The target is the energy transducer TonB from Burkholderiales, possibly a single domain of it.

Target sequence: MRKAITHAIISALLAATSLASCPAWAQADSWEAYETQAAQQIMDANQNDTYYGEPPVILASIPVLEIDLNGDGSVRHIKVVREPQNEPQTAQYAIDAVMRAAPFPDVTNLPKPWRFNETFLYDWALRFQLRALQP
Starting binder, a 90-residue minibinder: GDRDRDRDRDREDREEFARELAALLRQLFELQNEEDREKRRNRAEEFRRESEKFFRKYPNFSRDERRRIFEENFEYSPPRRRAFEILISQ

Co-folded model of the target and the binder:
């Protein structure tokens, strides 16, 4: 009886907490928050090509993309603003990863221009993590 | 004398550094040319471990000293130079 009640209460609280405190579903109110939310969305859409945890000391490449959005969060244009100096294919891999995650949340509540950058931290296995998710 | 012993020890350390650097650069070349995804992942993990061990072994070599050893022991090759600069920039 005590263990069953405890498990039910904990499960209900965790479920309610998860629904109430899931910021990935909340509309971001700043470009900093939006960039982090978009970075997590990109990681989630590319789970076979991502890694978590501390990046290696020696990275394979670090392309930077500038992502222009339409108001509804669809991608308008992607520009490579930092080319990889090693593993040149990772520029296109990063573009493909963004496109797999699109569309992003609506941006009409944020100041124009509707754009943000993402920095990709590629390891030697050609998996990435996004700098926006670093502490 | 002591001067001769120190010179021999310095030469041996530089030769060992060069041999281990050559092995790391070979590992990196093999890793970059590996097309099998699972094999590449395994090579990347090995390279990560070996490169981190290598830099811990020689903490007292300055960046300039490392560059001199590289230039003295490897024929000029732009891709090899690029790979070397990646290794020492961290």

All the structures and binding effects described here are computed, and nothing has been measured in a laboratory.

The starting binder is the first running best. What does D8->E do, near the beginning of helix 1?

It is predicted to be harmless, with no real gain or loss, so the running best stays as it is. D8 has no steady contact with the target, and neither does E8. Both side chains are acidic, and glutamate is only slightly longer, so a near-neutral result is probably what one should expect from this exchange at a position away from the interface.

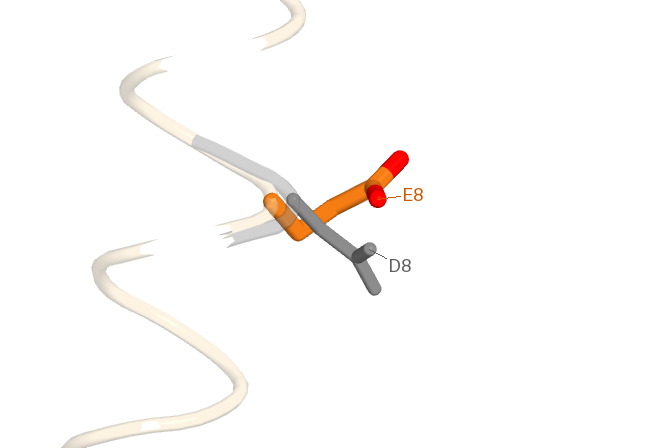
D8->E in close-up, with the old side chain gray and the new one orange; target residues would be blue, but none is close enough to be drawn. In every panel, a dashed line is a polar contact in that particular model; only those that persist from model to model count as bonds in the text.

Helix 2 of the binder carries an acidic residue at position 52. Is E52->V a help or a hindrance?

The substitution is computed to be unfavorable, and it is not kept. In the running best, E52 only grazes the target's V57. The modelled position of V52 is too uncertain for its contacts to be read. An oily valine might seem a natural neighbor for the target's V57, yet the prediction goes the other way. The known contacts do not explain why, and a light touch is a thin basis for a guess.

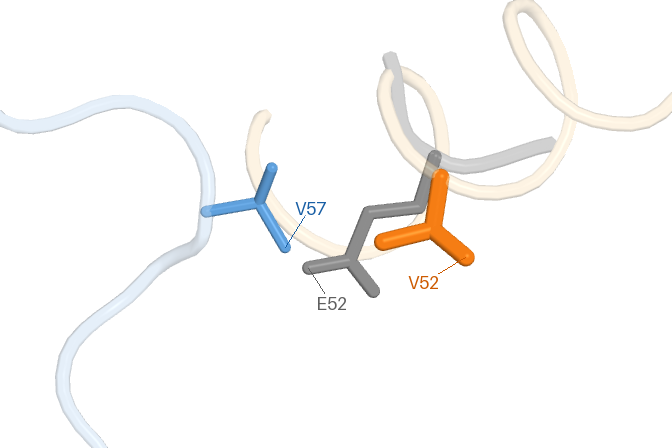
E52->V in close-up, with the target's V57.

Now two positions on helix 2 change together: R40->S/A44->E. How does this design compare with the running best?

It is a much poorer predicted binder, and the running best stands. Before the change, R40 forms a salt bridge with the target's E87, hydrogen-bonds to the backbone of the target's W124 and rests against the target's L126. A44 sits against the target's W124 and A125. Neither new side chain has a reliable modelled placement. One likely reason is charge: the pair removes a positive group facing the target's E87 and adds a negative one nearby. The two effects cannot be separated here.

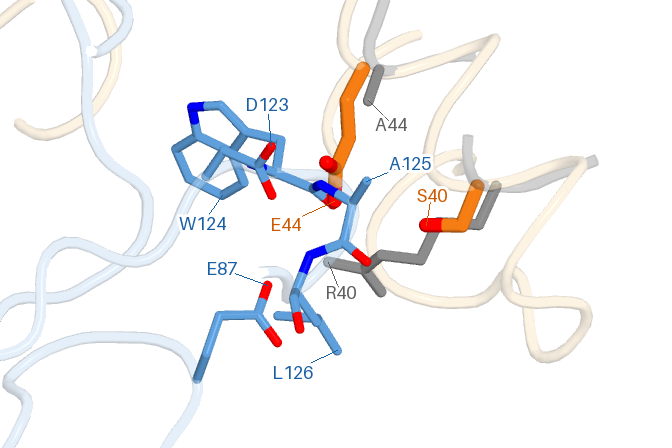
A44->E and R40->S in close-up, with the target's E87, D123, W124, A125 and L126.

What if three positions on three different parts of the binder change at once, as Q32->H/S51->Y/R82->L?

The combination is predicted to be harmful, so none of it is carried forward. Q32, on helix 1, hydrogen-bonds to the target's N86 and E87 and also lies against the target's W124. S51, on helix 2, lightly meets the target's I58, and R82, on helix 4, lightly meets the target's Q85. The model gives no dependable position for any of the three replacements. Q32 has the most to lose, since its polar side chain matches two polar target residues, but that is an inference and the blame cannot be assigned to one substitution.

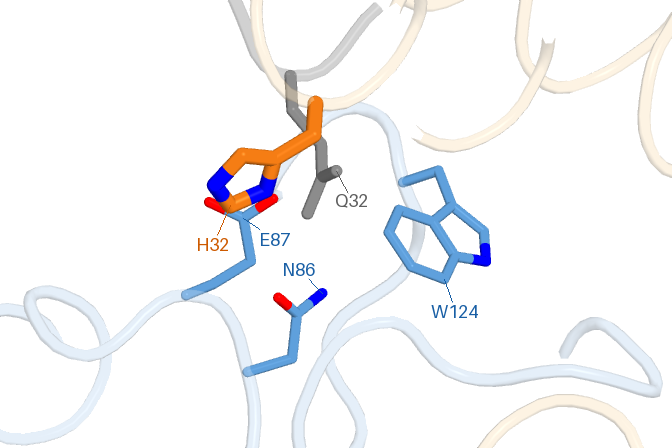
Q32->H in close-up, with the target's N86, E87 and W124.

Another trio, this time all on helix 2, is R40->I/E52->S/F55->Y. Does it improve on the running best?

No: it is computed to be strongly unfavorable, and the running best is unchanged. R40 again gives up its salt bridge with the target's E87, its hydrogen bond to the W124 backbone and its packing against the target's L126. E52 has only its slight contact with the target's V57, while F55 lies against the target's I58. Where the new side chains would settle is unclear. Isoleucine is uncharged and cannot replace arginine's salt bridge, which probably contributes, though the other two changes may matter too.

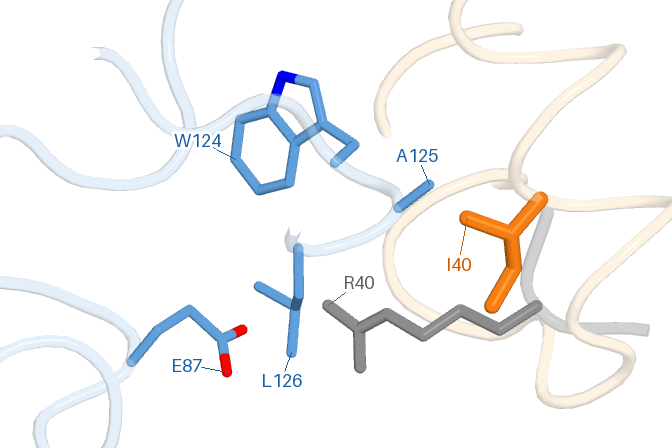
R40->I in close-up, with the target's E87, W124, A125 and L126.

F47 is an aromatic residue on helix 2. What is the effect of the single substitution F47->Y, which keeps the ring but adds a hydroxyl?

The result is a poorer predicted binder, and F47 stays. Phenylalanine here packs against the target's W124. The pose of Y47 is not certain enough to say what replaces that contact. Since the ring itself is retained, a plausible inference is that the added polar group is unwelcome in a greasy contact.

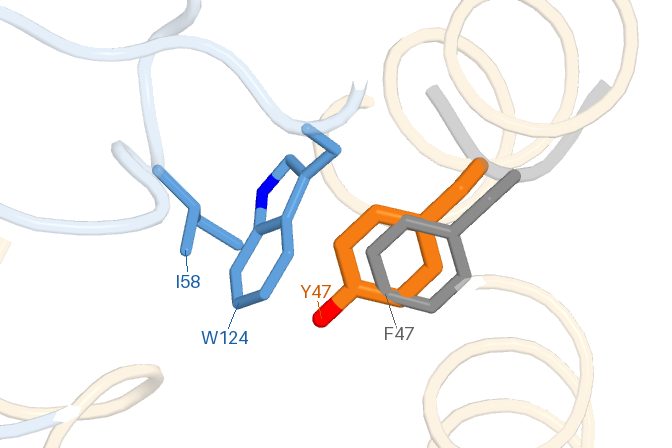
F47->Y in close-up, with the target's I58 and W124.

Near the end of the binder, on helix 4, how does L87->F fare?

This substitution is predicted to be harmful, and it is dropped. L87 makes only marginal contact with the target's I58, and the model does not place F87 with confidence. Phenylalanine is bulkier than leucine, so crowding is a possible cause. What the design does show is that a larger oily side chain is not automatically an advantage beside an oily target residue.

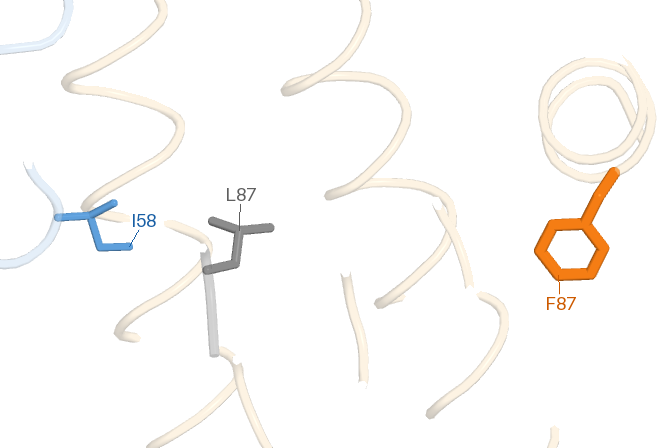
L87->F in close-up, with the target's I58.

What should one expect when two arginines on helix 2 are cut back to alanine and a helix 1 leucine changes too, in L31->M/R37->A/R40->A?

The design is a far poorer predicted binder, so the running best holds its place. R37 forms a salt bridge with the target's D49 and hydrogen-bonds to the backbone of the target's N48, although it also lies near the like-charged R127 of the target. R40 has its salt bridge with the target's E87, along with its W124 and L126 contacts. L31 packs against the target's W124. None of the replacements can be located reliably. Alanine has no charge, so both acidic target residues lose a partner, which likely accounts for much of the damage; how it divides among the three substitutions is unknown.

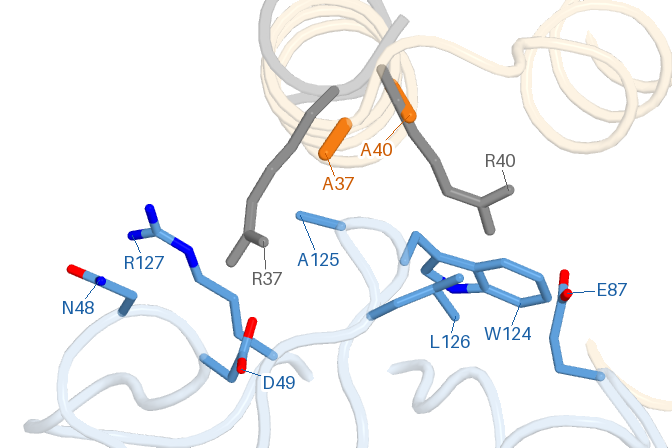
R40->A and R37->A in close-up, with the target's N48, D49, E87, W124, A125, L126 and R127.

Two glutamates on helix 2 are altered next, one conservatively and one by reversing its charge: E45->D/E52->R. Is the pair tolerated?

It is computed to be unfavorable, and both glutamates are retained. E45 has no steady contact with the target, while E52 just brushes the target's V57. Neither D45 nor R52 gets a trustworthy pose. The contacts offer no clear explanation. E52 also appeared in the unfavorable E52->V design, so it may be the more sensitive of the two, but this pair does not isolate it.

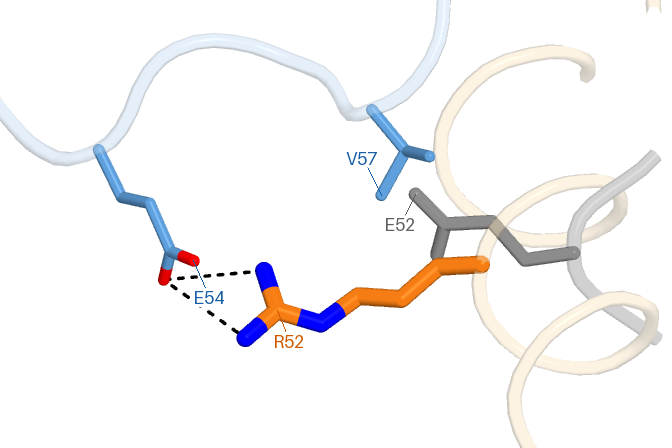
E52->R in close-up, with the target's E54 and V57.

What happens when R40 changes by itself, to a residue that is polar but uncharged, as R40->N?

The substitution is predicted to be very harmful, and R40 remains. With no companion changes, this large loss belongs to position 40 alone. The arginine's salt bridge with the target's E87, its hydrogen bond to the W124 backbone and its packing on the target's L126 are all at stake, and N40 has no clear modelled position. Asparagine is polar yet shorter and neutral, which suggests that polarity alone cannot stand in for arginine's charge and length.

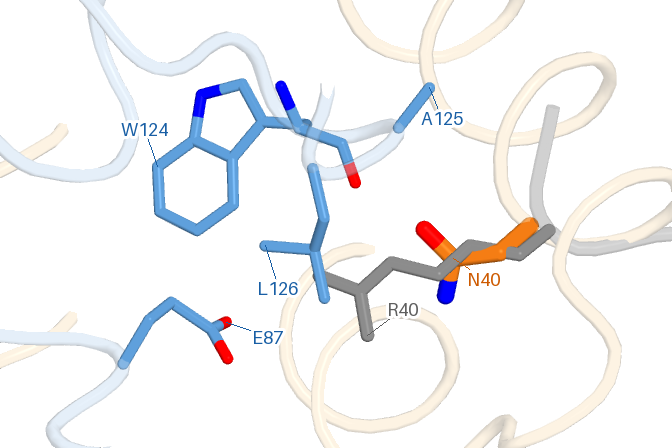
R40->N in close-up, with the target's E87, W124, A125 and L126.

Consider L28->Q/R41->E/F47->M, one substitution on helix 1 and two on helix 2. Does the mixture work?

It is a poorer predicted binder than the running best, which carries on unchanged. L28 and F47 both pack against the target's W124. R41 lies against the target's A125 but close to the target's R127, where two positive charges should repel each other. On charge alone, R41->E might look attractive, yet the combination still loses. The new contacts cannot be read with any assurance. Putting a polar glutamine where leucine meets tryptophan may be part of the cost, but the three effects are entangled.

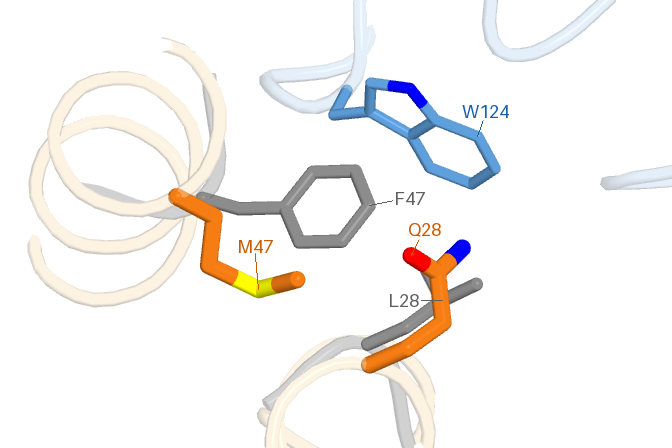
L28->Q and F47->M in close-up, with the target's W124.

Can a larger aromatic side chain on helix 1 make up for losing the helix 2 arginine, in L28->F/R40->I?

The answer is no, by a wide margin: the pair is computed to be strongly unfavorable and is set aside. L28 already packs against the target's W124, and R40 holds its salt bridge with the target's E87 together with its W124 and L126 contacts. The model is unsure where F28 and I40 go. The uncharged isoleucine fits the pattern seen with R40->N, so the missing charge is a reasonable suspect, while the contribution of L28->F stays hidden.

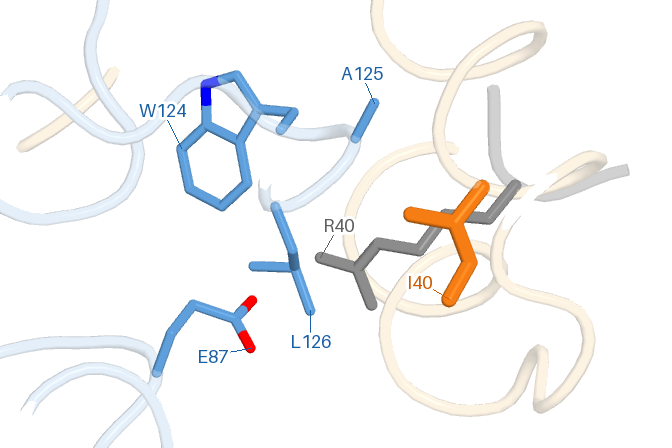
R40->I in close-up, with the target's E87, W124, A125 and L126.

Position 47 is tested alone once more, now with an oily side chain that has no ring: F47->L. Is that enough?

It is not: F47->L is predicted to be harmful, and phenylalanine is kept. The contact in question is again the one with the target's W124, and L47 has no well-defined pose. Tyrosine kept the ring but added polarity; leucine stays nonpolar but lacks the ring. Both are poorer, which suggests that this spot favors a side chain that is aromatic and fully nonpolar at once.

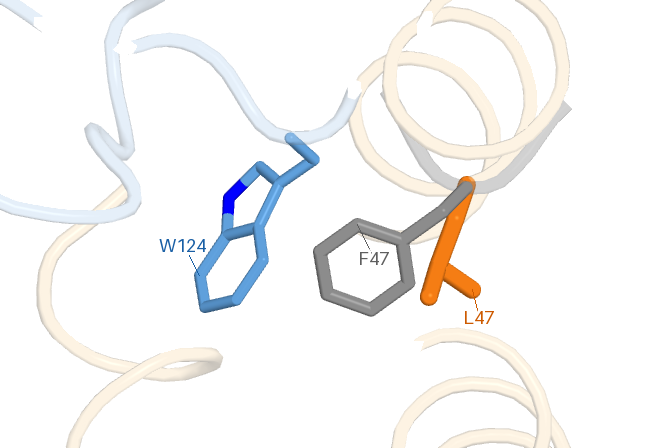
F47->L in close-up, with the target's W124.

Returning to helix 4, what does L87->I do, a swap between two oily residues of equal size but different shape?

It is predicted to be helpful, so I87 is carried forward and this design becomes the running best. I87 meets the target's I58 only lightly, just as L87 did. Elsewhere, F47 now also packs on the target's I58, and F55 also packs on the target's V57. The change of shape may let the neighboring aromatic residues sit more closely against this oily patch, though that is an inference from small shifts.

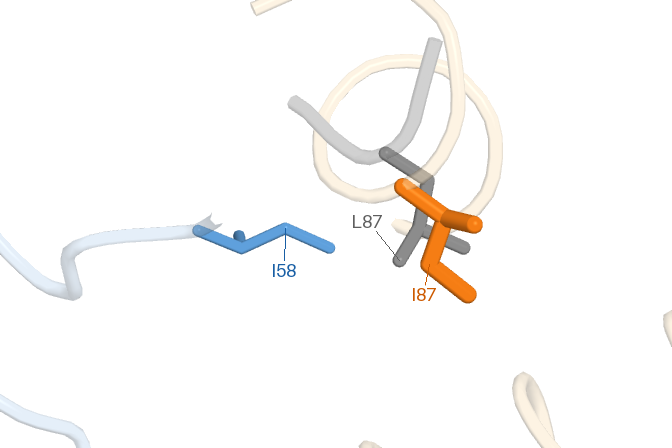
L87->I in close-up, with the target's I58.

With I87 in place, what becomes of the binder under L31->I/R40->L/R41->A?

This design is computed to be unfavorable, and the running best keeps its original residues at all three positions. The new pose is readable here. I31 still packs on the target's W124. L40 lies against the target's A125 but loses the salt bridge with E87, the hydrogen bond to the W124 backbone and the L126 packing. A41 is no longer near R127 as a like charge, but it also gives up its packing there and only skims A125. Q32, though unaltered, loses its hydrogen bond to the target's E87 and its packing on W124. The loss of polar links to E87 is the likeliest reason, without proving which substitution is responsible.

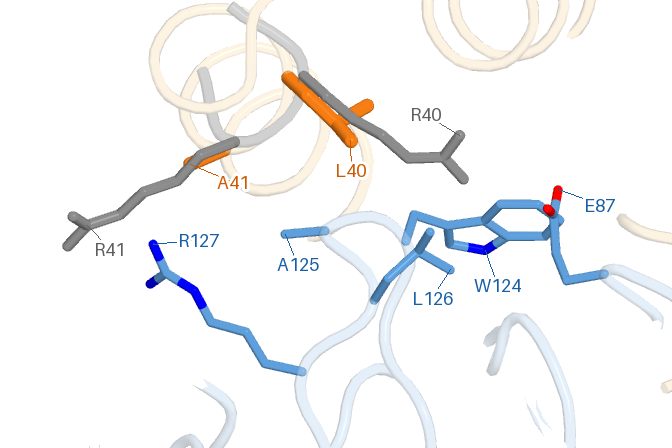
R40->L and R41->A in close-up, with the target's E87, W124, A125, L126 and R127.

How does A23->S/R48->N compare, with one substitution on helix 1 and the other on helix 2?

The pair is a better predicted binder, and both S23 and N48 join the running best. Position 23 has no steady target contact before or after. At position 48, arginine and asparagine alike pack on the target's P56. The listed contacts therefore do not explain the gain. They do show that the contact with P56 does not need arginine's positive charge, but the credit must be shared between the two substitutions.

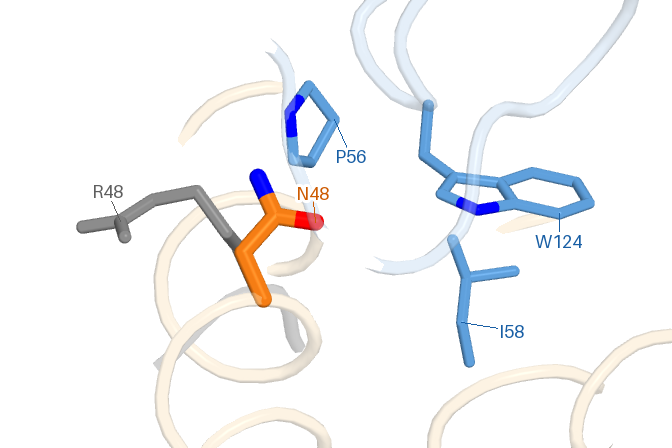
R48->N in close-up, with the target's P56, I58 and W124.

Three scattered positions change next, in helix 1, a loop and helix 4: D4->L/N60->D/I88->F. Does anything come of it?

Yes, the combination is computed to be favorable, and all three substitutions are carried forward. None of these positions has a steady contact with the target, either before or after. Any benefit must therefore be indirect, perhaps through the binder's own structure, but the contacts do not show how, and there is no way to tell which substitution matters.

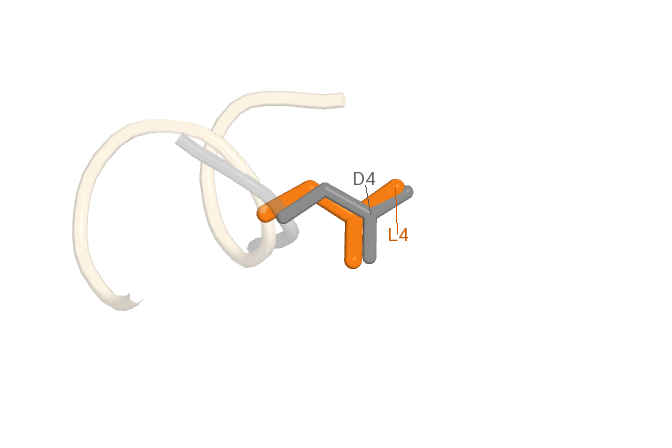
D4->L in close-up, with no target residue close enough to be drawn.

Finally, F70 lies on helix 3, away from the target. Is F70->L a safe change?

Far from it: the substitution is predicted to be very harmful, and F70 stays. Neither F70 nor L70 has a steady contact with the target, but E52 loses its packing on the target's V57. That one small loss hardly seems enough to account for so large an effect. Leucine is smaller and lacks the aromatic ring, so F70 may be supporting the binder's internal packing, although the target contacts cannot confirm it.

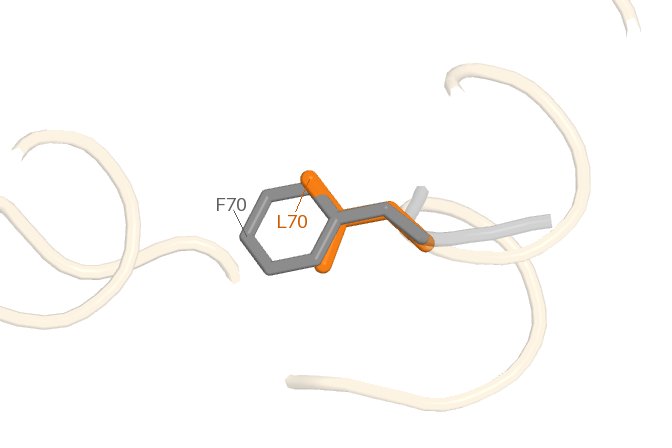
F70->L in close-up, with no target residue close enough to be drawn.

Which design is the overall best? It is the one that combines L87->I, A23->S/R48->N and D4->L/N60->D/I88->F. It is a far better predicted binder than the starting design, and its interface is modelled with confidence.

Sequence of the best design: GDRLRDRDRDREDREEFARELASLLRQLFELQNEEDREKRRNRAEEFNRESEKFFRKYPDFSRDERRRIFEENFEYSPPRRRAFEIIFSQ

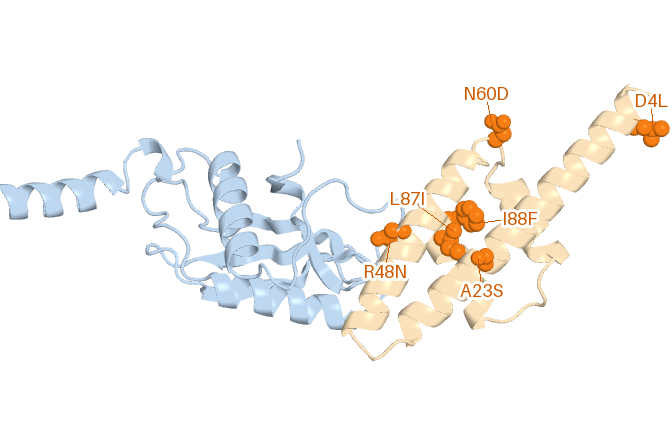
The whole final complex, with the target pale blue, the binder pale orange, and the side chains that differ from the start shown as orange spheres.

What, then, does this target want from a binder? The predictions favor an interface carried mostly by helices 1 and 2, with a smaller contribution from helix 4.

The firmest lesson concerns R40. It pairs with the target's E87 and also engages W124 and L126. Every design that replaces it is predicted to be poorer, and R40->N shows a large loss on its own. A long, positively charged side chain is favored here; small, neutral or purely oily ones are best avoided. R37 plays a similar charge-pairing role with the target's D49, but it was changed only alongside others, so its importance is less certain.

Around the target's W124, the favored surface is mainly oily: L28, L31, F47 and I86, with A44 fitting in closely. F47 has the clearest support, since both tyrosine and leucine are poorer there when tried alone. Q32 adds a polar link to E87 and is worth keeping, though its only direct test came in a mixture. R41 rests on A125 despite the nearby positive R127, and the two designs that alter it, both mixtures, do not improve matters.

Near the target's V57 and I58, F55 and I87 supply oily contacts. At position 87 shape matters: isoleucine is favored over leucine, and phenylalanine is disfavored. E52 is better left as glutamate, even though its contact is modest and the reason is unclear. N48 suits the target's P56, with its share of the gain unresolved.

Last, positions that never touch the target still deserve care. F70 appears important, while changes at 4, 60 and 88 help as a group. The predictions favor preserving the charged pair at E87, keeping the W124 contacts nonpolar, and not assuming that a residue far from the interface is free to change.